Varying an antibody Fv against the toxin RelE2

The site on RelE2, a toxin from Burkholderiaceae, posed a mixed chemical problem. Nonpolar side chains on its helices lay beside charged and polar groups, so an antibody had to cover greasy surface while compensating any polar atoms it cut off from water. All structures and binding effects described here were predicted by computer, and none was measured.

Target sequence: MTVTVEWTATALLNLADILDYVREQSPQGADTLAVEIQAKTGRIAADPKLFRVGRVRGTREAVVTENYLLVYRIVGDVAQILNVLHTRRQWPAHKGRR

Starting Fv: VH: QVQLVQSGAEVKKPGASVKVSCKASGYRFRFHNMHWVRQAPGQGLEWMGRIQPLMGFTKYAPRLQDRVTMTRDTSTSTVYMELSSLRSEDTAVYYCARGDLDDGIGYHSLAYWGQGTTVTVSS VL: DVVMTQSPLSLPVTLGQPASISCKSSQSLVNSRGNTSLNWFQQRPGQSPRRLIYKVSNRASGVPDRFSGSGSGTDFTLKISRVEAEDVGVYYCMQGTGTSPTFGQGTRLEIK

This is the structural model for those sequences.
């Protein structure tokens, strides 16, 4: 089953923070990360149940790099990206923030 | 206040390409999709596609996906729509329109519209 | 590809009288989350389109309360309780729930 990938406002804000941080260290690293996220969301759209069941009930997790992963859920015909996390960060301890 | 200001009218020959710009202000550019909608003379509205400016993620109308490219420049808060291999039927007014990114799942609306850019394709 | 069909395509109306425009979709617009992005736009002569209604029945900011939207599933309606001269123009429905938004053909509202 194919689905549309959509991003929550929270997920976009988190992504922006990550990309801004990475760009300060390496513009090329930010560009590479952006390409890898785009490729991973394409994989999610093509096969939304491909990636592992997430730590939070009803979610799935797709590893983008050794340092970052996407948390998403499938709602009808949409895969909703809920967050972009650093793999070493605690989850879902700060989830109440939107 | 939200403003979308588009580039000026263009006259093109068949087979050429056109690139229309839409400069946004009055909101956080990176966090709202920008859509493109065109209207041929005397005709209705046709959705062409959209771009999410933060990452440059695009989605195009299937009829146009082989000929349309949307890009953005976050430093100038500007989106671009390029249509290649122009035909006379591409003669239209081209609009940019800002979408919503509030926590809606898979929902699109077009709250603010640019002034339109007339593209005329003639030999 | 979701086809949106409007009727009537031409709607002559006497000033002060109600007007009603139908929009039907080729498939249900209610997703599994219970939400529907069915939108109505007004395009006055020589102007860009303007959003009137979003999510079936929510009026956009600055839109007079004589405009209302209703419907569900595949059948949707825009109503104008009392038509005014400034309401002349073309009205479009648009679905924004599917993978690619699509518009109806438009309904031209004229004062007769």
């Amino acid at each position: 089953m194919t689905v549309t990938v959509e991003w929550t406002a929270t997920a976009l804000l988190n992504l922006a923070d990550i990309l801004d941080y990475v760009r300060e260290q390496s513009p090329q690293g930010a560009d590479t990360l952006a390409v890898e996220i785009q490729a991973k969301t394409g994989r999610i759209a093509a096969d939304p149940k491909l990636f592992r069941v997430g730590r939070v009930r009803g979610t799935r997790e797709a590893v983008v790099t050794e340092n970052y992963l996407l948390v998403y859920r499938i709602v009808g015909d949409v895969a909703q990206i809920l967050n972009v996390l650093h793999t070493r960060r605690q989850w879902p301890a700060h989830k109440g923030r939107r | 206040q939200v403003q979308l200001v588009q580039s000026g009218a263009e006259v093109k020959k068949p087979g050429a390409s056109v690139k229309v710009s839409c400069k946004a202000s009055g909101y956080r550019f990176r966090f709202h999709n920008m859509h493109w909608v065109r209207q041929a003379p005397g005709q209705g509205l046709e959705w062409m596609g959209r771009i999410q400016p933060l990452m440059g993620f695009t989605k195009y109308a299937p009829r146009l996906q082989d000929r349309v490219t949307m890009t953005r420049d976050t430093s100038t808060s500007t989106v671009y729509m390029e249509l290649s291999s122009l035909r006379s039927e591409d003669t239209a007014v081209y609009y940019c329109a800002r979408g919503d990114l509030d926590d809606g799942i898979g929902y699109h609306s077009l709250a603010y519209w640019g002034q339109g850019t007339t593209v005329t394709v003639s030999s | 590809d979701v086809v949106m069909t409007q009727s009537p395509l031409s709607l002559p109306v006497t000033l002060g009288q109600p007007a009603s425009i139908s929009c039907k979709s080729s498939q249900s617009l209610v997703n599994s989350r219970g939400n529907t992005s069915l939108n109505w736009f007004q395009q006055r002569p020589g102007q860009s389109p303007r959003r009137l209604i979003y999510k079936v029945s929510n009026r956009a900011s600055g839109v007079p309360d004589r405009f209302s939207g209703s419907g569900s599933g595949t059948d949707f309606t825009l109503k104008i309780s009392r038509v005014e001269a400034e309401d002349v123009g073309v009205y479009y429905c648009m679905q924004g729930t599917g993978t690619s938004p699509t518009f109806g053909q438009g309904t031209r509202l004229e004062i007769k």

Numbering runs sequentially along each chain rather than by an antibody scheme. Each mutant was built on and compared with the current lead, the best design so far.

The first mutant carried heavy-chain F31L, in CDR-H1, where phenylalanine had rested on target L12, L13 and A16. The change produced tighter predicted binding, and this mutant became the current lead. Leucine kept target L12 and L13 while giving up A16, suggesting that a smaller nonpolar group sat more comfortably against this helix.

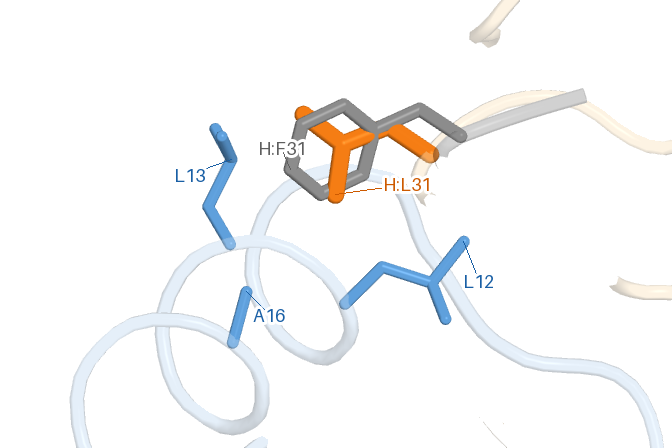
Heavy-chain F31L beside target L12, L13 and A16, with the old side chain gray, the new one orange and target residues blue. Only one of the repeated predictions is pictured each time, with dashes for its possible hydrogen bonds; some don't hold up in repeat predictions, and the text doesn't count them.

Next came heavy-chain R28Y and F57V. The arginine had grazed target L13, while the CDR-H2 phenylalanine lay against target W7, Q38 and T41. The predicted outcome was a large loss of affinity. Tyrosine found no steady partner, and valine only brushed target W7. Losing the ring's broad contact was a plausible cause, though the changes were not separated.

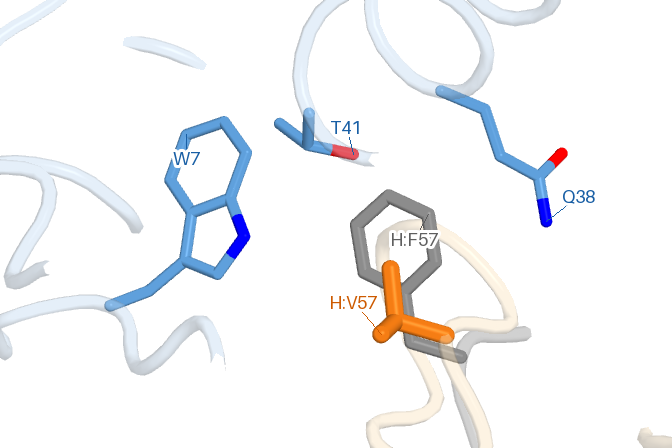
Heavy-chain F57V with target W7, Q38 and T41.

Light-chain T99Q replaced a CDR-L3 threonine that touched target T4. The computed verdict was neutral, and the change was not kept. Glutamine hydrogen-bonded to target D77, but heavy-chain I105 lost contact with target V75 and V78, so gain and loss may have cancelled.

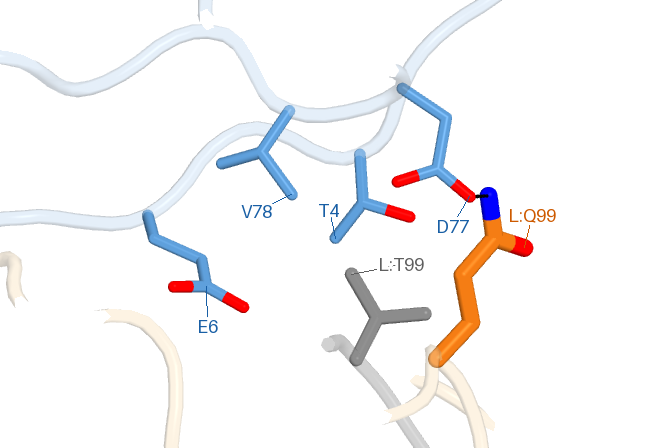
Light-chain T99Q with target T4, E6, D77 and V78.

Heavy-chain R28N and I105T altered the arginine near target L13 and a CDR-H3 isoleucine lying on target V75, V78 and Q80. The model said the pair strengthened the interface, and both entered the current lead. Asparagine made no steady contact and threonine only skimmed target Q80. However, heavy-chain D102 now hydrogen-bonded to target Q80, and the backbone of heavy-chain G104 to target R73 and Q80. The loop may have settled better against the target's strands, though neither change could be credited alone.

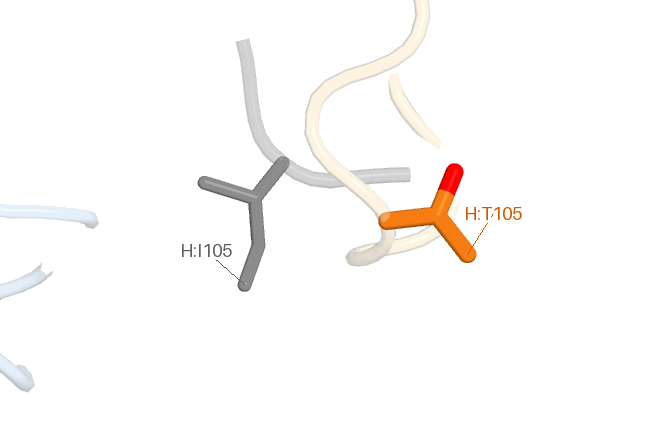
Heavy-chain I105T, with the earlier binder laid onto the mutant's pose.

Heavy-chain L31M exchanged the leucine on target L12 and L13 for methionine. Against the current lead, it ranked about equally for predicted binding, and leucine stayed. Methionine touched the same two residues, so either nonaromatic side chain seemed to suit this spot.

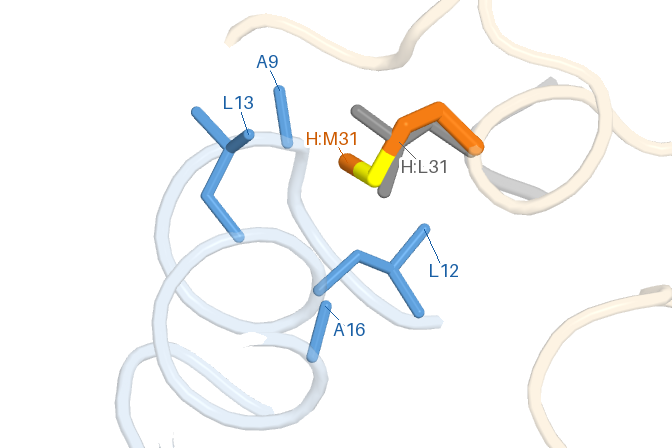
Heavy-chain L31M with target A9, L12, L13 and A16.

Heavy-chain M55F replaced a CDR-H2 methionine that nestled among target L15, A34, I37 and Q38, its backbone hydrogen-bonded to Q38. In short, much worse binding was expected. The ring met target W7, L12 and L15, and the antibody shifted. The light chain gained contacts, but heavy-chain Q52, F57 and D102 each lost one. Phenylalanine probably could not fit where the slender methionine had.

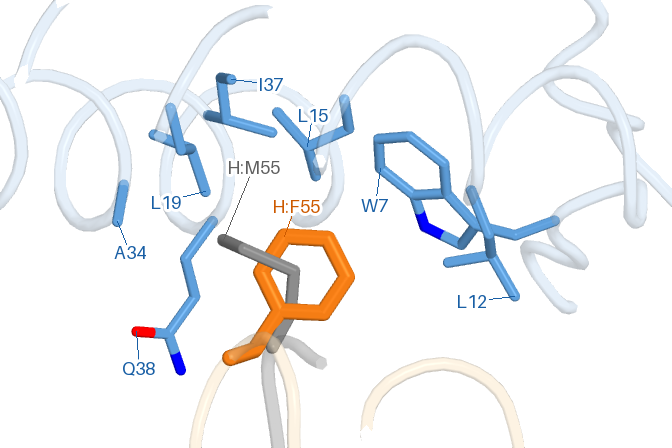
Heavy-chain M55F with target W7, L12, L15, L19, A34, I37 and Q38.

Heavy-chain M55I put a branched side chain in place of that same methionine. What it produced was weaker predicted binding. Isoleucine touched target W7 and L15 but missed A34, I37 and Q38, and heavy-chain G104 lost its bond to target Q80. Reach and flexibility apparently mattered here as well as nonpolar character.

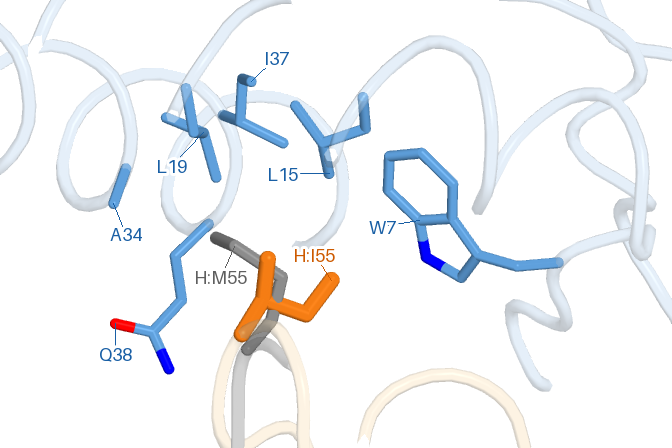
Heavy-chain M55I with target W7, L15, L19, A34, I37 and Q38.

Heavy-chain F57L removed the ring that, in the current lead, lay against target W7 and Q38. The prediction was a loss of affinity. Leucine retained only target Q38, and heavy-chain Q52 came away from target L12. A flat aromatic group was probably a better partner for the target's tryptophan.

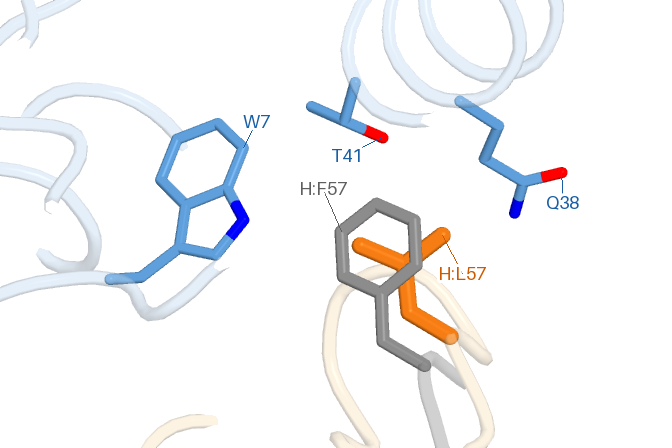
Heavy-chain F57L with target W7, Q38 and T41.

Heavy-chain N33R and G104L enlarged an asparagine that grazed target E6 and the glycine whose backbone bonded to target R73 and Q80. The computed verdict was a large loss. No reliable binding pose emerged, so new contacts could not be read. Leucine may have distorted a loop that relied on glycine, or arginine may have crowded the interface.

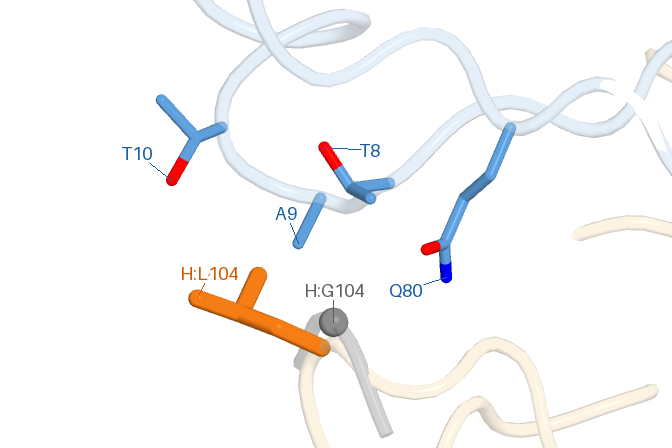
Heavy-chain G104L, laid onto the earlier design's pose, with target T8, A9, T10 and Q80.

Heavy-chain L54M and L101I replaced two leucines, the first on target L12, L15, A16 and L19, the second on target A9. According to the model, they greatly weakened the interface. Methionine lost target L19, isoleucine kept A9, and heavy-chain G104 lost its bond to target Q80, while light-chain T99 reached target D77. These modest differences did not explain so large a drop.

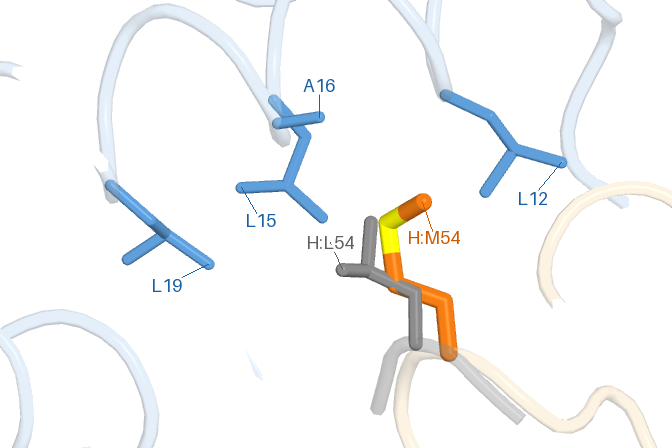
Heavy-chain L54M with target L12, L15, A16 and L19.

Heavy-chain M55L was paired with light-chain R33E, changing the methionine among target L15, A34, I37 and Q38 and an arginine with no steady partner. The mutant ranked below the current lead for predicted binding. Glutamate formed a salt bridge with target R73, but leucine lost its packing against target A34 and Q38, keeping the backbone bond. Heavy-chain D102 also released target Q80. The new charge pair apparently could not repay these losses.

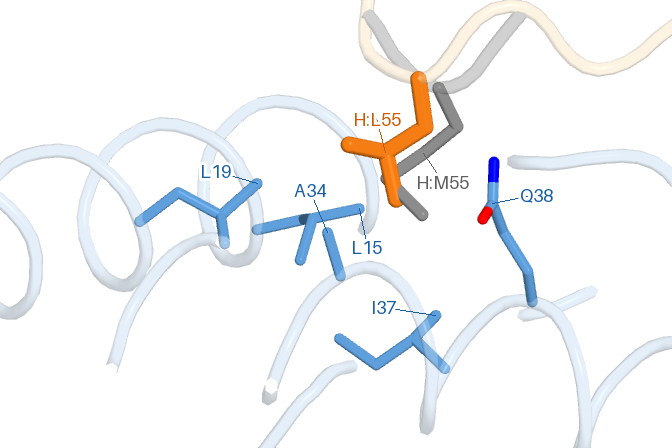
Heavy-chain M55L with target L15, L19, A34, I37 and Q38.

Heavy-chain L54I swapped the leucine on target L12, L15, A16 and L19 for its isomer. Put briefly, the prediction was far worse binding. Isoleucine lost target L19, and heavy-chain Q52, M55 and F57 each lost an interaction, despite gains in other loops. Moving the branch closer to the backbone may have disturbed the fit of CDR-H2 as a whole.

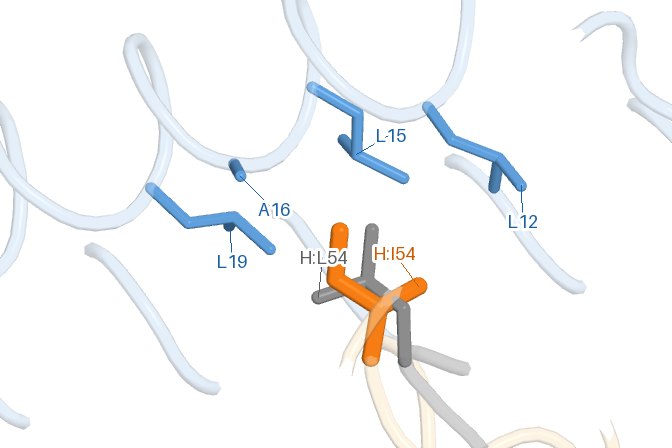
Heavy-chain L54I with target L12, L15, A16 and L19.

Heavy-chain R50H and M55Y replaced the arginine salt-bridged to target E6 and the methionine reaching from target L15 to Q38. They produced much weaker modelled binding. Tyrosine preserved methionine's contacts, but histidine made no steady ones, and light-chain R33 paired with target E6 instead. Heavy-chain Q52, F57 and D102 lost the same contacts as with heavy-chain M55F, so both the ring's bulk and the loss of the original bridge were suspects.

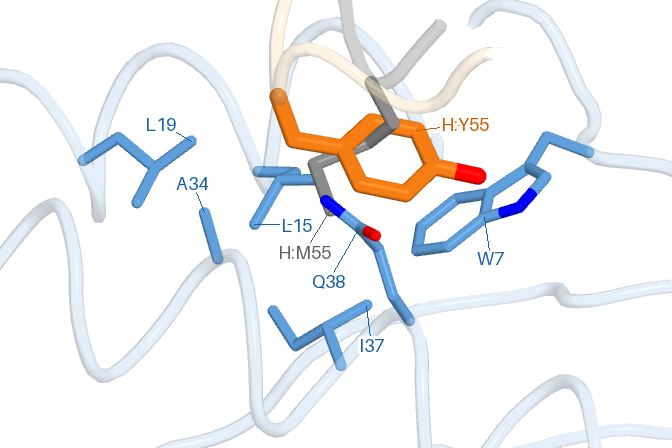
Heavy-chain M55Y with target W7, L15, L19, A34, I37 and Q38.

Heavy-chain F57T and D102N changed the ring on target W7 and Q38 and an aspartate bonded to target Q80 and, backbone to backbone, A9. The predicted outcome was reduced affinity. Asparagine traded target Q80 for hydrogen bonds to E6 and the W7 backbone, while threonine touched only target Q38. The result fitted the earlier cost of removing the ring, leaving asparagine's own effect unknown.

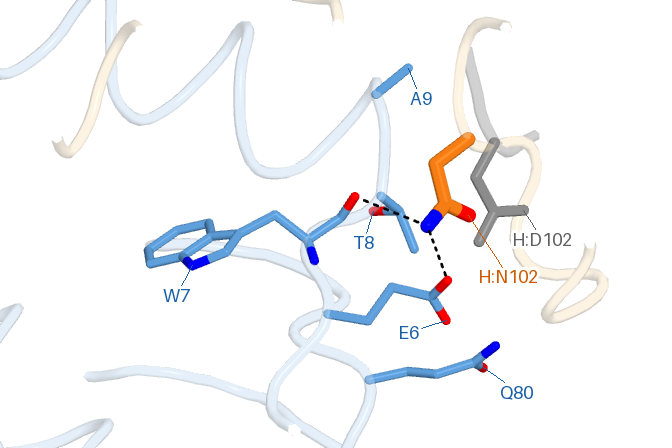
Heavy-chain D102N with target E6, W7, T8, A9 and Q80.

Heavy-chain M55L and G104E altered the methionine on the target's helices and the glycine bonded to target R73 and Q80. The model's verdict was a loss. Leucine kept most of methionine's contacts, but glutamate held nothing steadily, and heavy-chain L101 and D102 lost their contacts with target A9 and Q80, respectively. A disturbed CDR-H3 may have contributed.

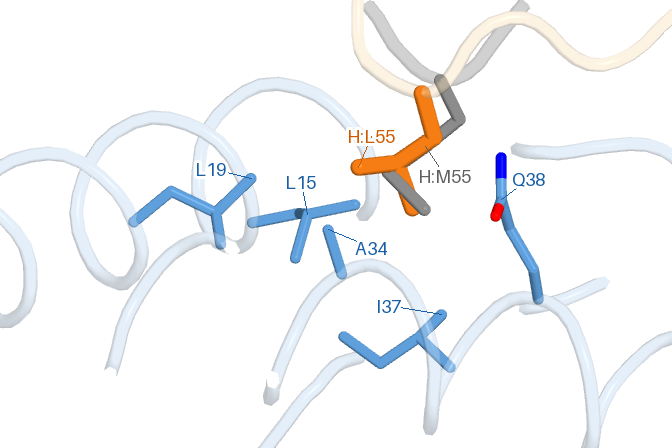
Heavy-chain M55L among target L15, L19, A34, I37 and Q38.

Heavy-chain R30Y and G106S replaced the arginine salt-bridged to target D20 and a glycine that skimmed target Q80. The model indicated a greatly weakened interface and could not place the antibody with confidence. Losing the charge pair or restricting the loop could each have been responsible.

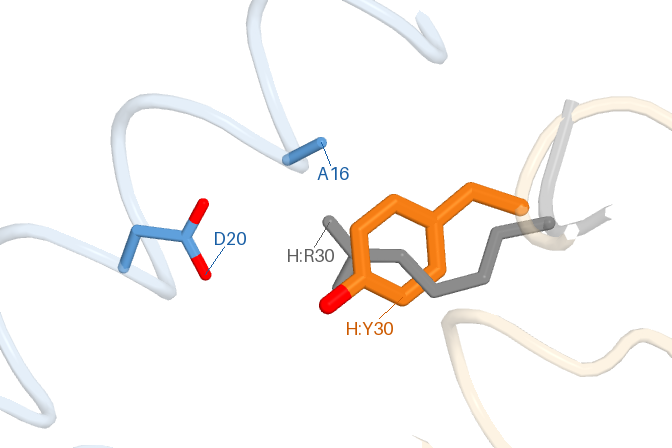
Heavy-chain R30Y with target A16 and D20.

Heavy-chain L54F put a ring where leucine met target L12, L15, A16 and L19. It ranked far below the current lead for predicted binding. Phenylalanine kept all but target L12, while heavy-chain M55 exchanged target A34 for W7 and heavy-chain D102 lost its bond to target Q80. As with the other replacements here, the likely problem was a departure from leucine's shape.

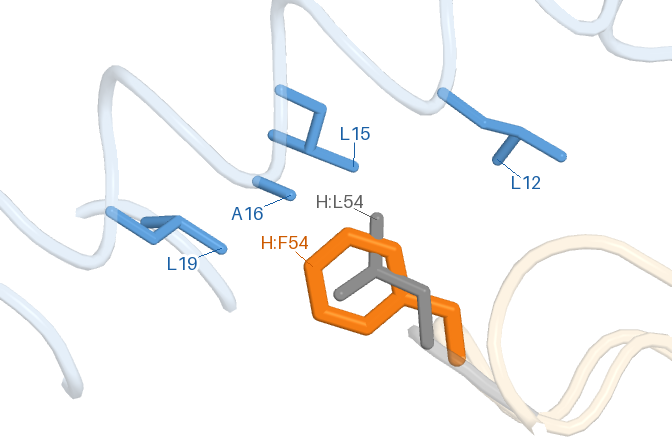
Heavy-chain L54F with target L12, L15, A16 and L19.

Light-chain R33G and G98S changed a CDR-L1 arginine without a steady partner and a CDR-L3 glycine that brushed target V78. In short, better binding was predicted, and both changes joined the current lead. Neither new residue touched the target steadily, so direct contacts did not explain the gain. An effect on loop shape was possible.

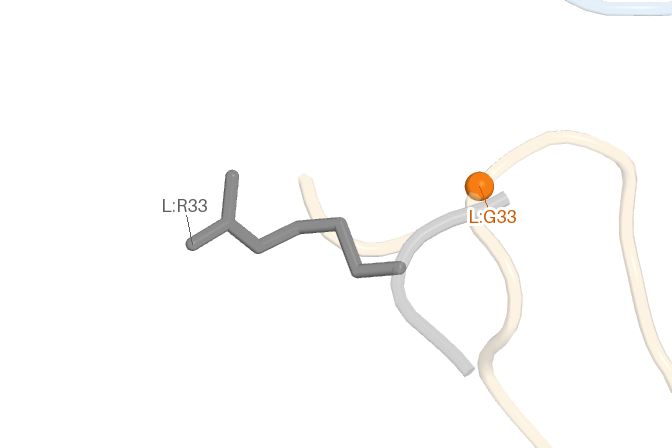
Light-chain R33G, with the earlier binder laid onto the mutant's pose.

That mutant was the best overall, combining heavy-chain R28N, F31L and I105T with light-chain R33G and G98S. It ranked far above the start for predicted binding, and its interface was modelled with confidence.

Final Fv: VH: QVQLVQSGAEVKKPGASVKVSCKASGYNFRLHNMHWVRQAPGQGLEWMGRIQPLMGFTKYAPRLQDRVTMTRDTSTSTVYMELSSLRSEDTAVYYCARGDLDDGTGYHSLAYWGQGTTVTVSS VL: DVVMTQSPLSLPVTLGQPASISCKSSQSLVNSGGNTSLNWFQQRPGQSPRRLIYKVSNRASGVPDRFSGSGSGTDFTLKISRVEAEDVGVYYCMQGTSTSPTFGQGTRLEIK

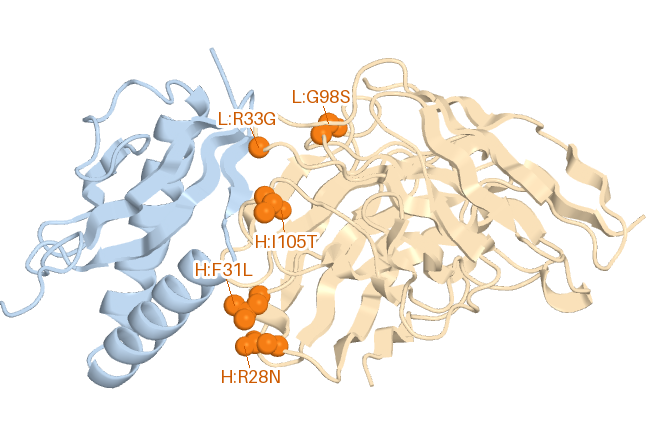
The final complex, with the target pale blue, the binder pale orange and side chains that differ from the start as orange spheres.

For this target, the predictions favored an interface built around CDR-H2. They preferred leucine at heavy-chain 54 against target L12, L15 and A16, flexible methionine at heavy-chain 55 among target L15, A34, I37 and Q38, and an aromatic ring at heavy-chain 57 against target W7. At heavy-chain 31, leucine or methionine suited target L12 and L13 better than phenylalanine.

Around that core, the favored designs kept heavy-chain R30 and R50 paired with target D20 and E6, and the backbone of heavy-chain G104 bonded to target R73 and Q80, although these positions were only varied alongside others. Smaller residues were acceptable at heavy-chain 28 and 105 and light-chain 33. The predictions argued against rings or altered branching at heavy-chain 54 and 55, against shrinking heavy-chain 57, and against giving up central packing for an extra polar contact at the edge.